User: The target is a bacterial pleckstrin homology domain-containing protein from Ruthenibacterium lactatiformans, possibly just one domain of it. The binder is a nanobody, numbered sequentially along its chain.

Target: MPYTEITGVEWRDVFDKGSRTWGTGTGKISSGTFTNDEFGAYRLYLHNRVRCAVVVRHGADETTVFNGETEEKTKEVYEELASRAKT

Starting nanobody: QVQLQESGGGLVMTGGSLRLSCAVSGRTSILATVAWFRQAPGKEREFVSGMNWFRGNTYSADSVKDRFTISRDKTKNTVYLQMNSLKPEDTAVYYCAASNSVSFERRYEESFYSYWGQGTQVTVSS

Folding the sequences together gives this model.
């Protein structure tokens, strides 16, 4: 991710991941390609116990959604990505 | 969850200056973009100046970019608009707005901003 141009960054207090179409998951982690009503197909990496997430728009119309191990770690990355987004 | 309160408006002569303040309270840790909009009588609300809260870079409408400067004080959770060389055309209600998002394409759009103050009147007389 760090090498693509970031055009948008959004904080979500709660995120609906939808259904996995490709990839792997455990009881603790959801990862891979998912589909939901908002984005259609998108890339996901979530720690299942953390409800918040960061939505990143990048590349040519690509969406990635992720969070960290805690809300605080998720906020740290959110701030960094928001500061690096295209101006 | 986020509350915005503008202050500093008033009556000023053409050529004068004013500094508007916007106090931000509530869940301020996720704010990413702040901006000022204005609405003159009988007109639609329009973008004036905005800022990426984390990075500090700014952007302004062409009509004001040489005269108005947005800034912030992260310690006080306050956004400012310094308005210089004021003209009668700048008469409007000025609104502070904020978003928990950053977007290159949507940052000028009223709908991009989720949180709004109630506005402060600025009147520039001849």
């Amino acid at each position: 991710m760090p090498y693509t141009e970031i055009t948008g960054v959004e904080w979500r207090d709660v995120f609906d991941k939808g259904s996995r179409t490709w990839g792997t998951g455990t009881g603790k982690i959801s990862s891979g390609t998912f589909t939901n009503d908002e984005f259609g197909a998108y890339r996901l990496y979530l720690h299942n116990r953390v409800r918040c997430a960061v939505v990143v728009r990048h590349g040519a119309d690509e969406t990635t959604v992720f969070n960290g191990e805690t809300e605080e770690k998720t906020k740290e990355v959110y701030e960094e990505l928001a500061s690096r987004a295209k101006t | 969850q986020v509350q915005l309160q503008e202050s500093g408006g008033g009556l000023v002569m053409t050529g004068g200056s004013l500094r508007l303040s916007c106090a931000v309270s509530g869940r301020t840790s996720i704010l990413a973009t702040v901006a000022w909009f204005r609405q003159a009588p009988g007109k639609e609300r329009e973008f004036v100046s905005g800022m990426n809260w984390f990075r500090g870079n700014t952007y302004s409408a062409d009509s004001v970019k040489d005269r108005f400067t947005i800034s912030r004080d992260k310690t006080k959770n306050t956004v400012y608009l310094q308005m210089n060389s004021l003209k009668p055309e700048d008469t409007a209600v000025y609104y502070c707005a904020a978003s928990n998002s950053v977007s290159f394409e949507r940052r000028y759009e009223e709908s991009f901003y989720s949180y709004w103050g109630q506005g402060t009147q600025v009147t520039v007389s001849s």

Where is the site?

Model: It spans the target's strand from Thr7 to Trp11, its helix from Lys75 to Ser83, and the tail ending at Thr87. The nanobody's CDR3 pairs with the strand through backbone hydrogen bonds, while CDR1 and CDR2 meet the helix. All structures and outcomes here are computed predictions, with no laboratory measurement behind them.

User: What does a variant with Arg27Leu and Ala32Ile do?

Model: Predicted binding is far weaker than for the starting design. In CDR1, Arg27 forms salt bridges with target Asp13 and Glu71, while Ala32 only grazes target Tyr78. Leucine removes the charge and isoleucine adds bulk, but the variant has no reliable pose to show which matters.

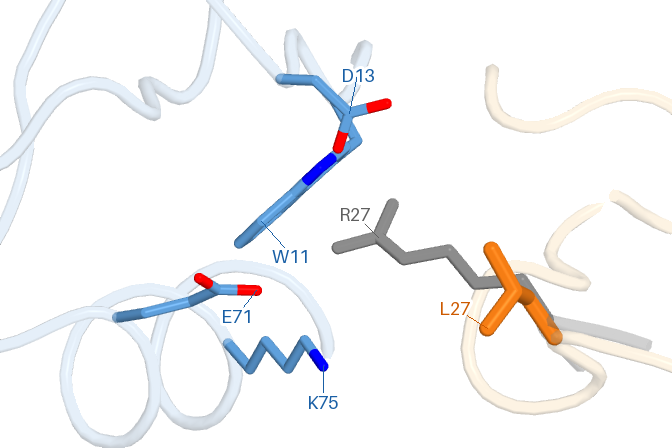
Arg27Leu, overlaid on the earlier pose near target Trp11, Asp13, Glu71 and Lys75, with the old side chain gray, the new one orange and target residues blue. Each close-up shows one of several predicted models, with close polar atoms joined by dashes; the text goes by what most predictions agree on, which may be fewer bonds.

User: And Arg27Leu with Asn52Leu and Ser103Arg?

Model: Computed binding drops sharply, and the placement becomes uncertain. Asn52 in CDR2 hydrogen-bonds to the backbone of target Ala82, which a leucine side chain cannot do. Ser103 in CDR3 lies at the edge of target Thr7 and Gly8, where arginine may fit poorly.

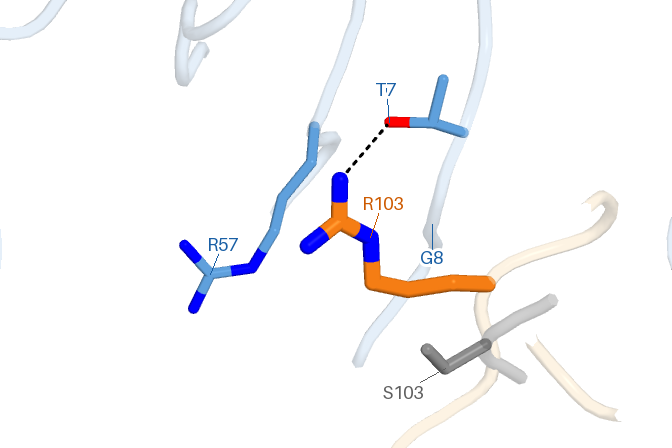
Ser103Arg beside target Thr7, Gly8 and Arg57.

User: What about Ile30Lys and Arg107Phe?

Model: The predicted effect is strongly negative, with no dependable pose. Ile30 in CDR1 rests against target Trp11, an aromatic surface that plausibly suits a hydrophobic side chain better than lysine. Arg107 in CDR3 only brushes target Thr87, so its part is unclear.

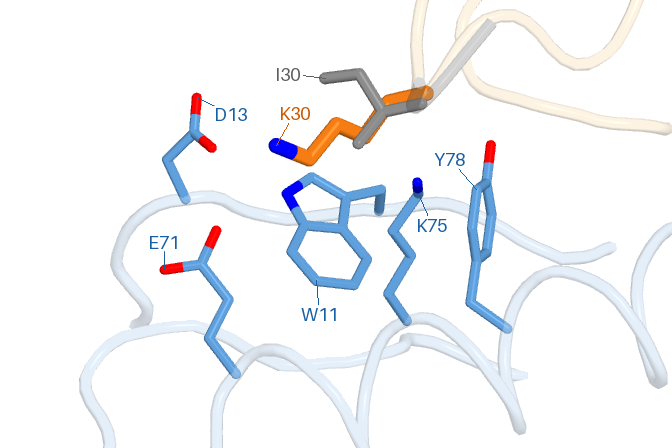
Ile30Lys near target Trp11, Asp13, Glu71, Lys75 and Tyr78.

User: How do Arg55Asn, Ser101Phe and Ser103Tyr fare?

Model: Computed binding goes down. Asn55 in CDR2 gives up arginine's contact with target Thr87 but hydrogen-bonds to the backbone of target Ser83. In CDR3, Phe101 covers target Val9 and Glu10, and Tyr103 meets target Gly8 and Arg57. However, the binder's Val102 leaves target Ala82, and its Arg27 loses the bridge to target Glu71. The added rings may unsettle the fit.

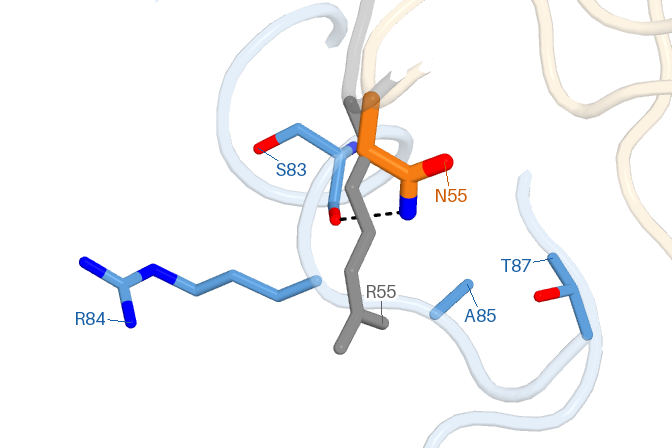
Arg55Asn beside target Ser83, Arg84, Ala85 and Thr87.

User: What if Ser101Phe comes with Leu31Phe?

Model: Predicted binding is weaker. Ser101 lies against target Glu10, and Leu31 in CDR1 has only glancing contact with target Tyr78. Either ring could crowd the interface, though the pose is too uncertain to tell.

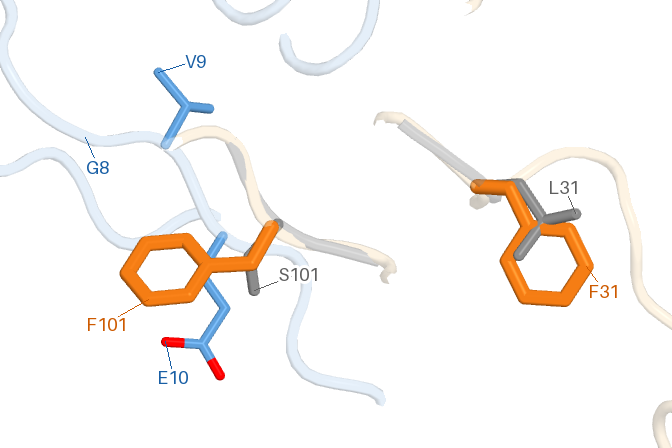
Ser101Phe and Leu31Phe, with target Gly8, Val9 and Glu10.

User: And Arg27Asn with Ser29Asn?

Model: This pair has a negative predicted effect. Asparagine cannot make Arg27's salt bridges, and the other change replaces the CDR1 serine that hydrogen-bonds to target Lys75. With no trustworthy pose, the cause stays open.

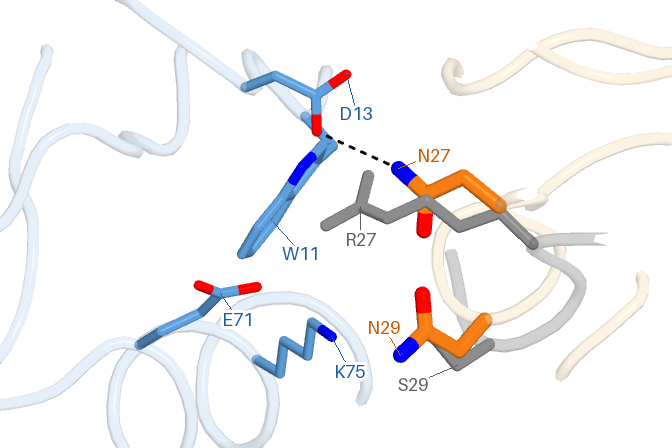
Arg27Asn and Ser29Asn near target Trp11, Asp13, Glu71 and Lys75.

User: What happens with Ile30Ala, Phe54Arg and Arg107Val?

Model: Computed binding falls a long way, and no clear pose emerges. Phe54 in CDR2 lies across target Tyr78, Glu79, Ala82 and Ser83. Replacing that ring with a flexible, charged chain while trimming Ile30 probably weakens two hydrophobic contacts, although Arg107Val may contribute too.

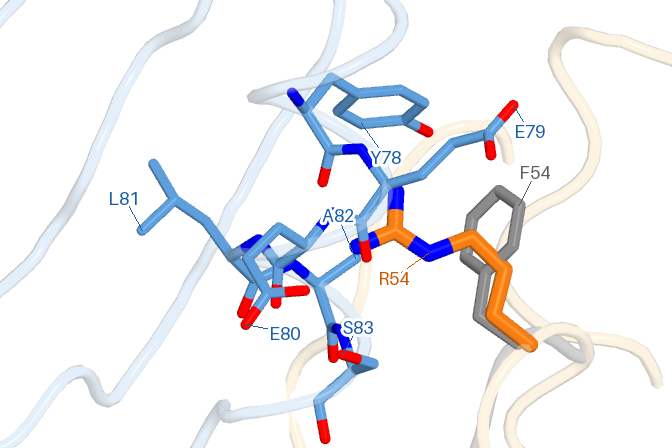
Phe54Arg, overlaid on the earlier pose beside target residues Tyr78 through Ser83.

User: How about Ser29Asp and Phe104Tyr?

Model: Predicted binding is stronger, making this the best design so far, and both changes carry forward. Asp29 turns a hydrogen bond with target Lys75 into a salt bridge. Tyr104 in CDR3 keeps phenylalanine's backbone bond to target Thr7 and its contacts with target Lys86 and Thr87. The binder's Ile30 also settles against target Tyr78. Charge pairing is the likelier explanation, but neither change is tested alone.

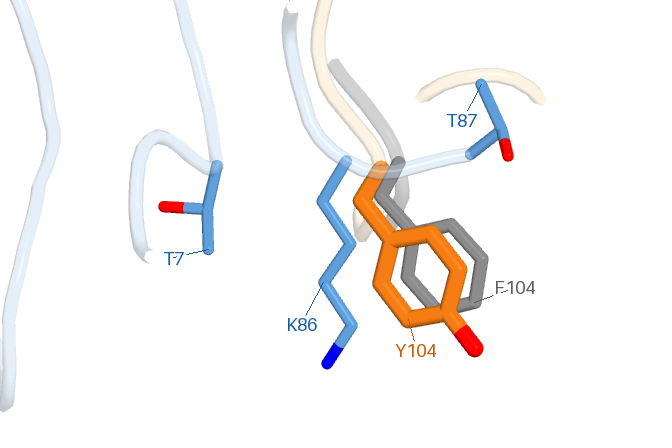
Phe104Tyr beside target Thr7, Lys86 and Thr87.

User: On that design, what do Arg55His and Val102Ala do?

Model: They weaken predicted binding greatly. His55 stays against target Ser83 and adds a hydrogen bond to the backbone of target Thr87. Ala102 in CDR3 retains the backbone pairing with target Val9 but no longer reaches target Ala82, and the binder's Ile30 slips off target Tyr78. The extra bond apparently cannot offset the looser packing.

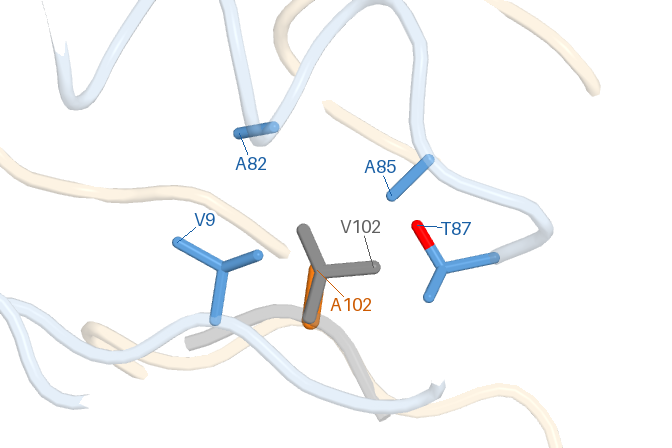
Val102Ala near target Val9, Ala82, Ala85 and Thr87.

User: And Asp29Asn, Asn52His and Ser101Thr?

Model: The predicted effect is large and negative, leaving the binder's position unresolved. Asn29 lacks the charge that pairs with target Lys75. Histidine may not reproduce Asn52's bond to target Ala82, and Thr101 adds a branch beside target Glu10. Any of these could matter.

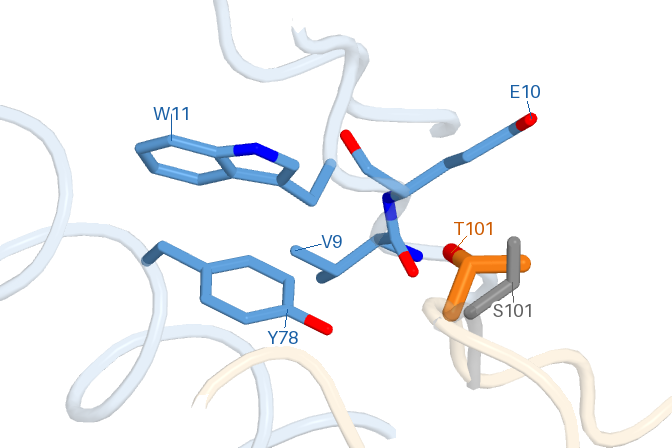
Ser101Thr, overlaid on the earlier pose near target Val9, Glu10, Trp11 and Tyr78.

User: What comes of Glu109Ser and Phe112Leu?

Model: Computed binding goes up, and both changes join the best design so far. Neither CDR3 position touches the target consistently, before or after. Elsewhere, binder Ile30 gains contact with target Lys75, binder Val102 reaches target Ala85, and binder Asn57 trades packing on target Thr87 for a hydrogen bond. The effect is presumably indirect, perhaps through the loop's shape.

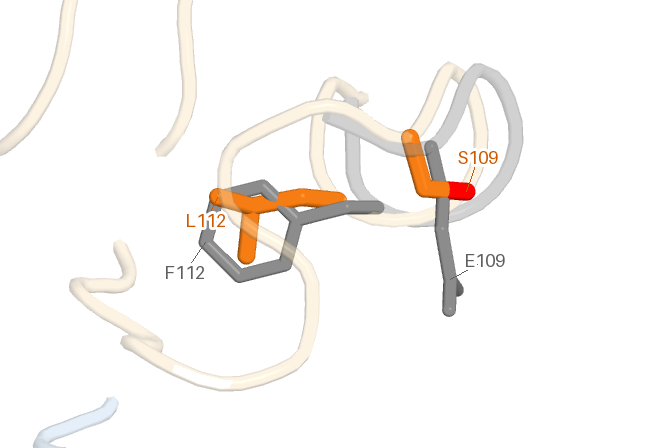
Glu109Ser and Phe112Leu, with no target residue close enough to draw.

User: What about adding Ser101Phe and Tyr104Lys?

Model: Predicted binding is much weaker. Phe101 spreads over target Gly8, Val9 and Glu10 but loses the hydrogen bond that serine makes in this design to the backbone of target Val9. Lys104 keeps tyrosine's partners, though it puts a positive charge near target Lys86. Binder Ile30 also loses its packing against target Lys75 and Tyr78, so a wider contact in one place accompanies losses in another.

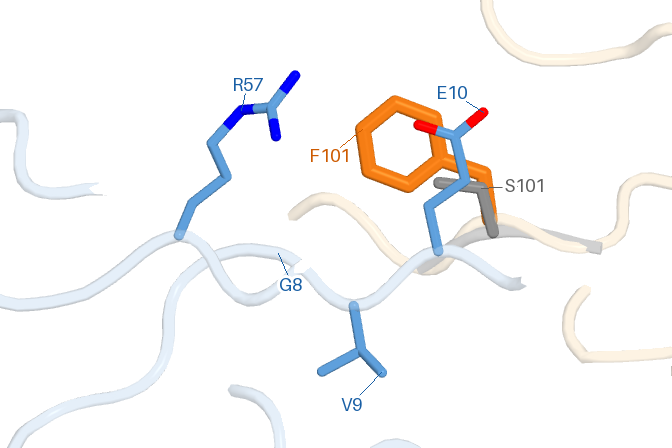
Ser101Phe near target Gly8, Val9, Glu10 and Arg57.

User: And Asn52Asp, Arg55His and Val102Met?

Model: Computed binding goes down steeply, with no convincing pose. Aspartate cannot donate a hydrogen bond to target Ala82's backbone as asparagine can. Methionine may be too long for Val102's place against target Ala82 and Ala85. The role of His55, replacing a contact with target Ser83, cannot be separated from these.

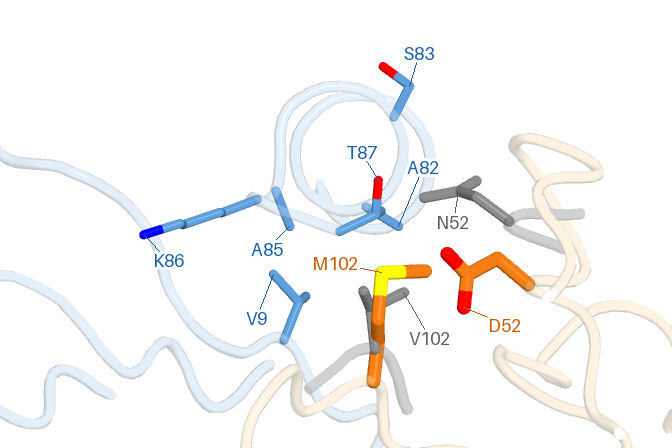
Val102Met and Asn52Asp near target Val9, Ala82, Ser83, Ala85, Lys86 and Thr87.

User: How do Phe54Tyr and Arg107Pro compare?

Model: Their predicted effect is strongly negative. Tyr54 covers the same helix residues as phenylalanine, and Pro107 still just skims target Thr87, so the local contacts explain little. Despite some new contacts along the target strand, binder Ile30 loses its packing on target Lys75 and Tyr78, and binder Tyr104 leaves target Lys86. Proline may distort CDR3, or the added hydroxyl may fit badly.

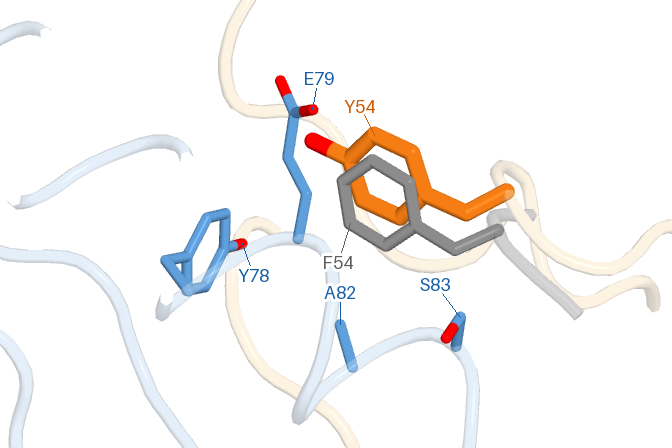
Phe54Tyr beside target Tyr78, Glu79, Ala82 and Ser83.

User: What about Ser101Ala with Val102Ala?

Model: Predicted binding is weaker. Ala101 still touches target Glu10 but lacks serine's bond to target Val9. Ala102 keeps its backbone pairing while losing target Ala82 and Ala85, and binder Ile30 again loosens from the helix. Both variants containing Val102Ala lose ground, suggesting that alanine is too small there.

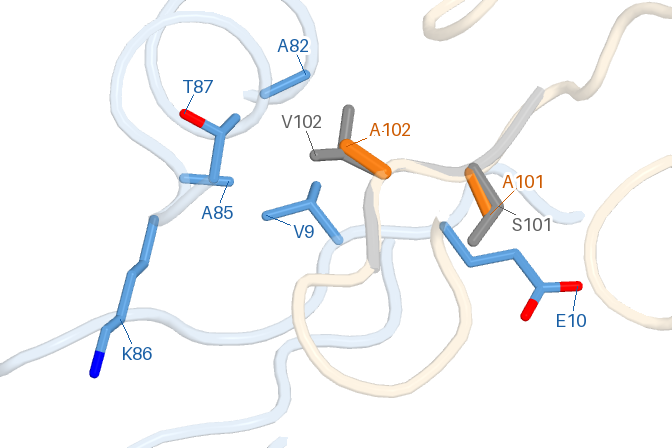
Val102Ala and Ser101Ala near target Val9, Glu10, Ala82, Ala85, Lys86 and Thr87.

User: And Arg27Ile, Arg55Asn and Ser101Ala?

Model: The predicted effect is positive, so all three carry forward into the best design so far. Ile27 gives up the salt bridges to target Asp13 and Glu71, and Ala101 gives up the bond to target Val9, so neither interaction is indispensable. Asn55 adds a bond to the backbone of target Ser83, and binder Tyr104 now packs against target Thr7. Binder Val102 loses target Ala82 but keeps Ala85. Arg55Asn and Ser101Ala also appear in weaker variants, so the accompanying changes evidently matter.

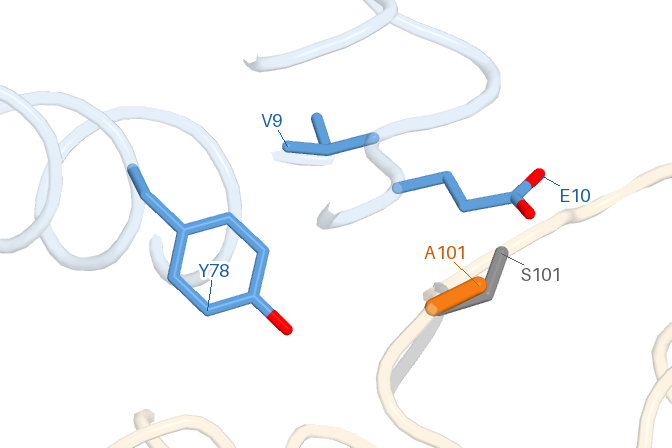
Ser101Ala beside target Val9, Glu10 and Tyr78.

User: From there, what do Tyr59Ser and Asn100Leu do?

Model: Computed binding drops greatly, and the binder shifts position. In CDR2, Ser59 loses tyrosine's contact with target Thr87. Asn100 in CDR3 links both halves of the site, hydrogen-bonding to target Trp11 and Tyr78, whereas Leu100 merely grazes target Ala85. Those bonds use the binder's backbone, so their loss probably reflects the changed seating.

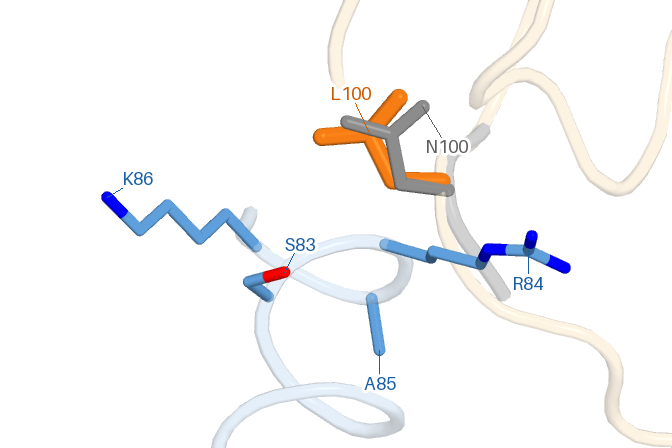
Asn100Leu, with the old binder overlaid on the new pose, near target Ser83, Arg84, Ala85 and Lys86.

User: How about Asp29Lys and Phe54Ser?

Model: Predicted binding is far weaker. Lys29 replaces the salt bridge with a like charge that hardly meets target Lys75. Ser54 still touches target Ala82 and Ser83 but cannot reach Tyr78 or Glu79, and binder Ile30 loses its backbone bond to target Tyr78. Both changes plausibly loosen the hold on the helix.

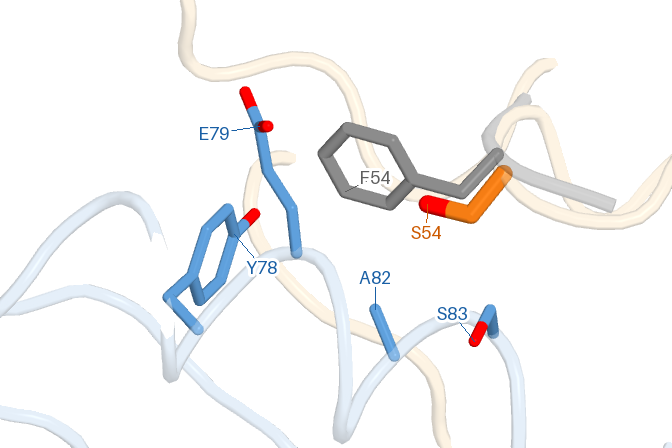
Phe54Ser beside target Tyr78, Glu79, Ala82 and Ser83.

User: And Leu31Val with Asn57Gln?

Model: Computed binding stays about level, and neither change is kept. Val31 loses a marginal contact with target Tyr78. The longer Gln57 in CDR2 packs against and hydrogen-bonds to target Thr87, which asparagine only brushes in this design. These contacts may matter little, or may cancel.

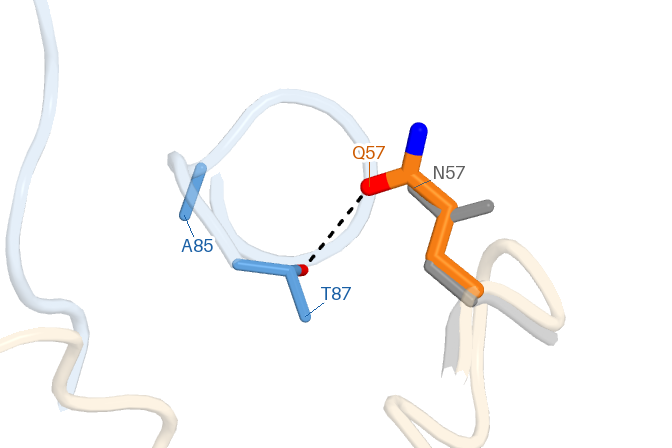
Asn57Gln near target Ala85 and Thr87.

User: Which design is best overall?

Model: The one carrying Arg27Ile, Ser29Asp, Arg55Asn, Ser101Ala, Phe104Tyr, Glu109Ser and Phe112Leu. Its interface is confidently modelled, and its predicted binding is far stronger than the starting design's.

Its sequence: QVQLQESGGGLVMTGGSLRLSCAVSGITDILATVAWFRQAPGKEREFVSGMNWFNGNTYSADSVKDRFTISRDKTKNTVYLQMNSLKPEDTAVYYCAASNAVSYERRYSESLYSYWGQGTQVTVSS

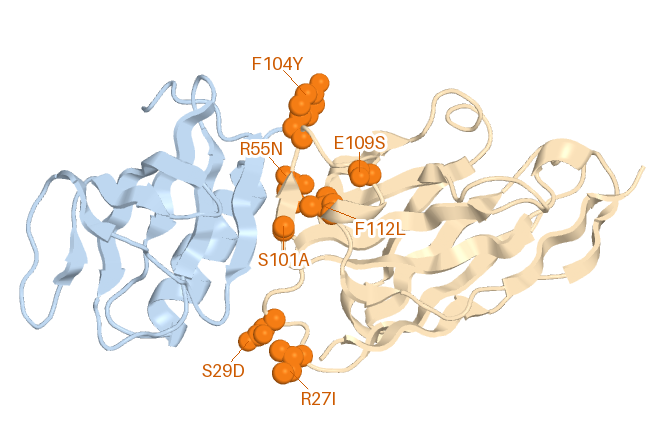
The whole final complex, with the target pale blue, the binder pale orange and side chains that differ from the start as orange spheres.

User: What does this target want from a binder?

Model: The predictions favor holding the strand and helix together, although every variant combines changes, so individual preferences are inferences. Binder Asn100, Val102 and Tyr104 pair through their backbones with target Trp11, Val9 and Thr7. The favored CDR3 side chains are asparagine at 100, a small residue at 101, valine at 102 and an aromatic ring at 104.

Along the helix, the predictions favor an acidic residue at binder position 29 facing target Lys75, hydrophobic Ile30 against target Trp11 and Tyr78, and Phe54 across the helix surface. Asparagines at binder positions 52 and 55 supply hydrogen bonds to the target backbone, while binder position 27 can do without a charge.

The predictions argue against lysine at binder positions 29, 30 and 104, a bulky ring at 101, shrinking or lengthening Val102, and replacing Asn52 or Phe54. Binder Arg107 also deserves caution: it makes little contact, yet every variant replacing it has much weaker predicted binding.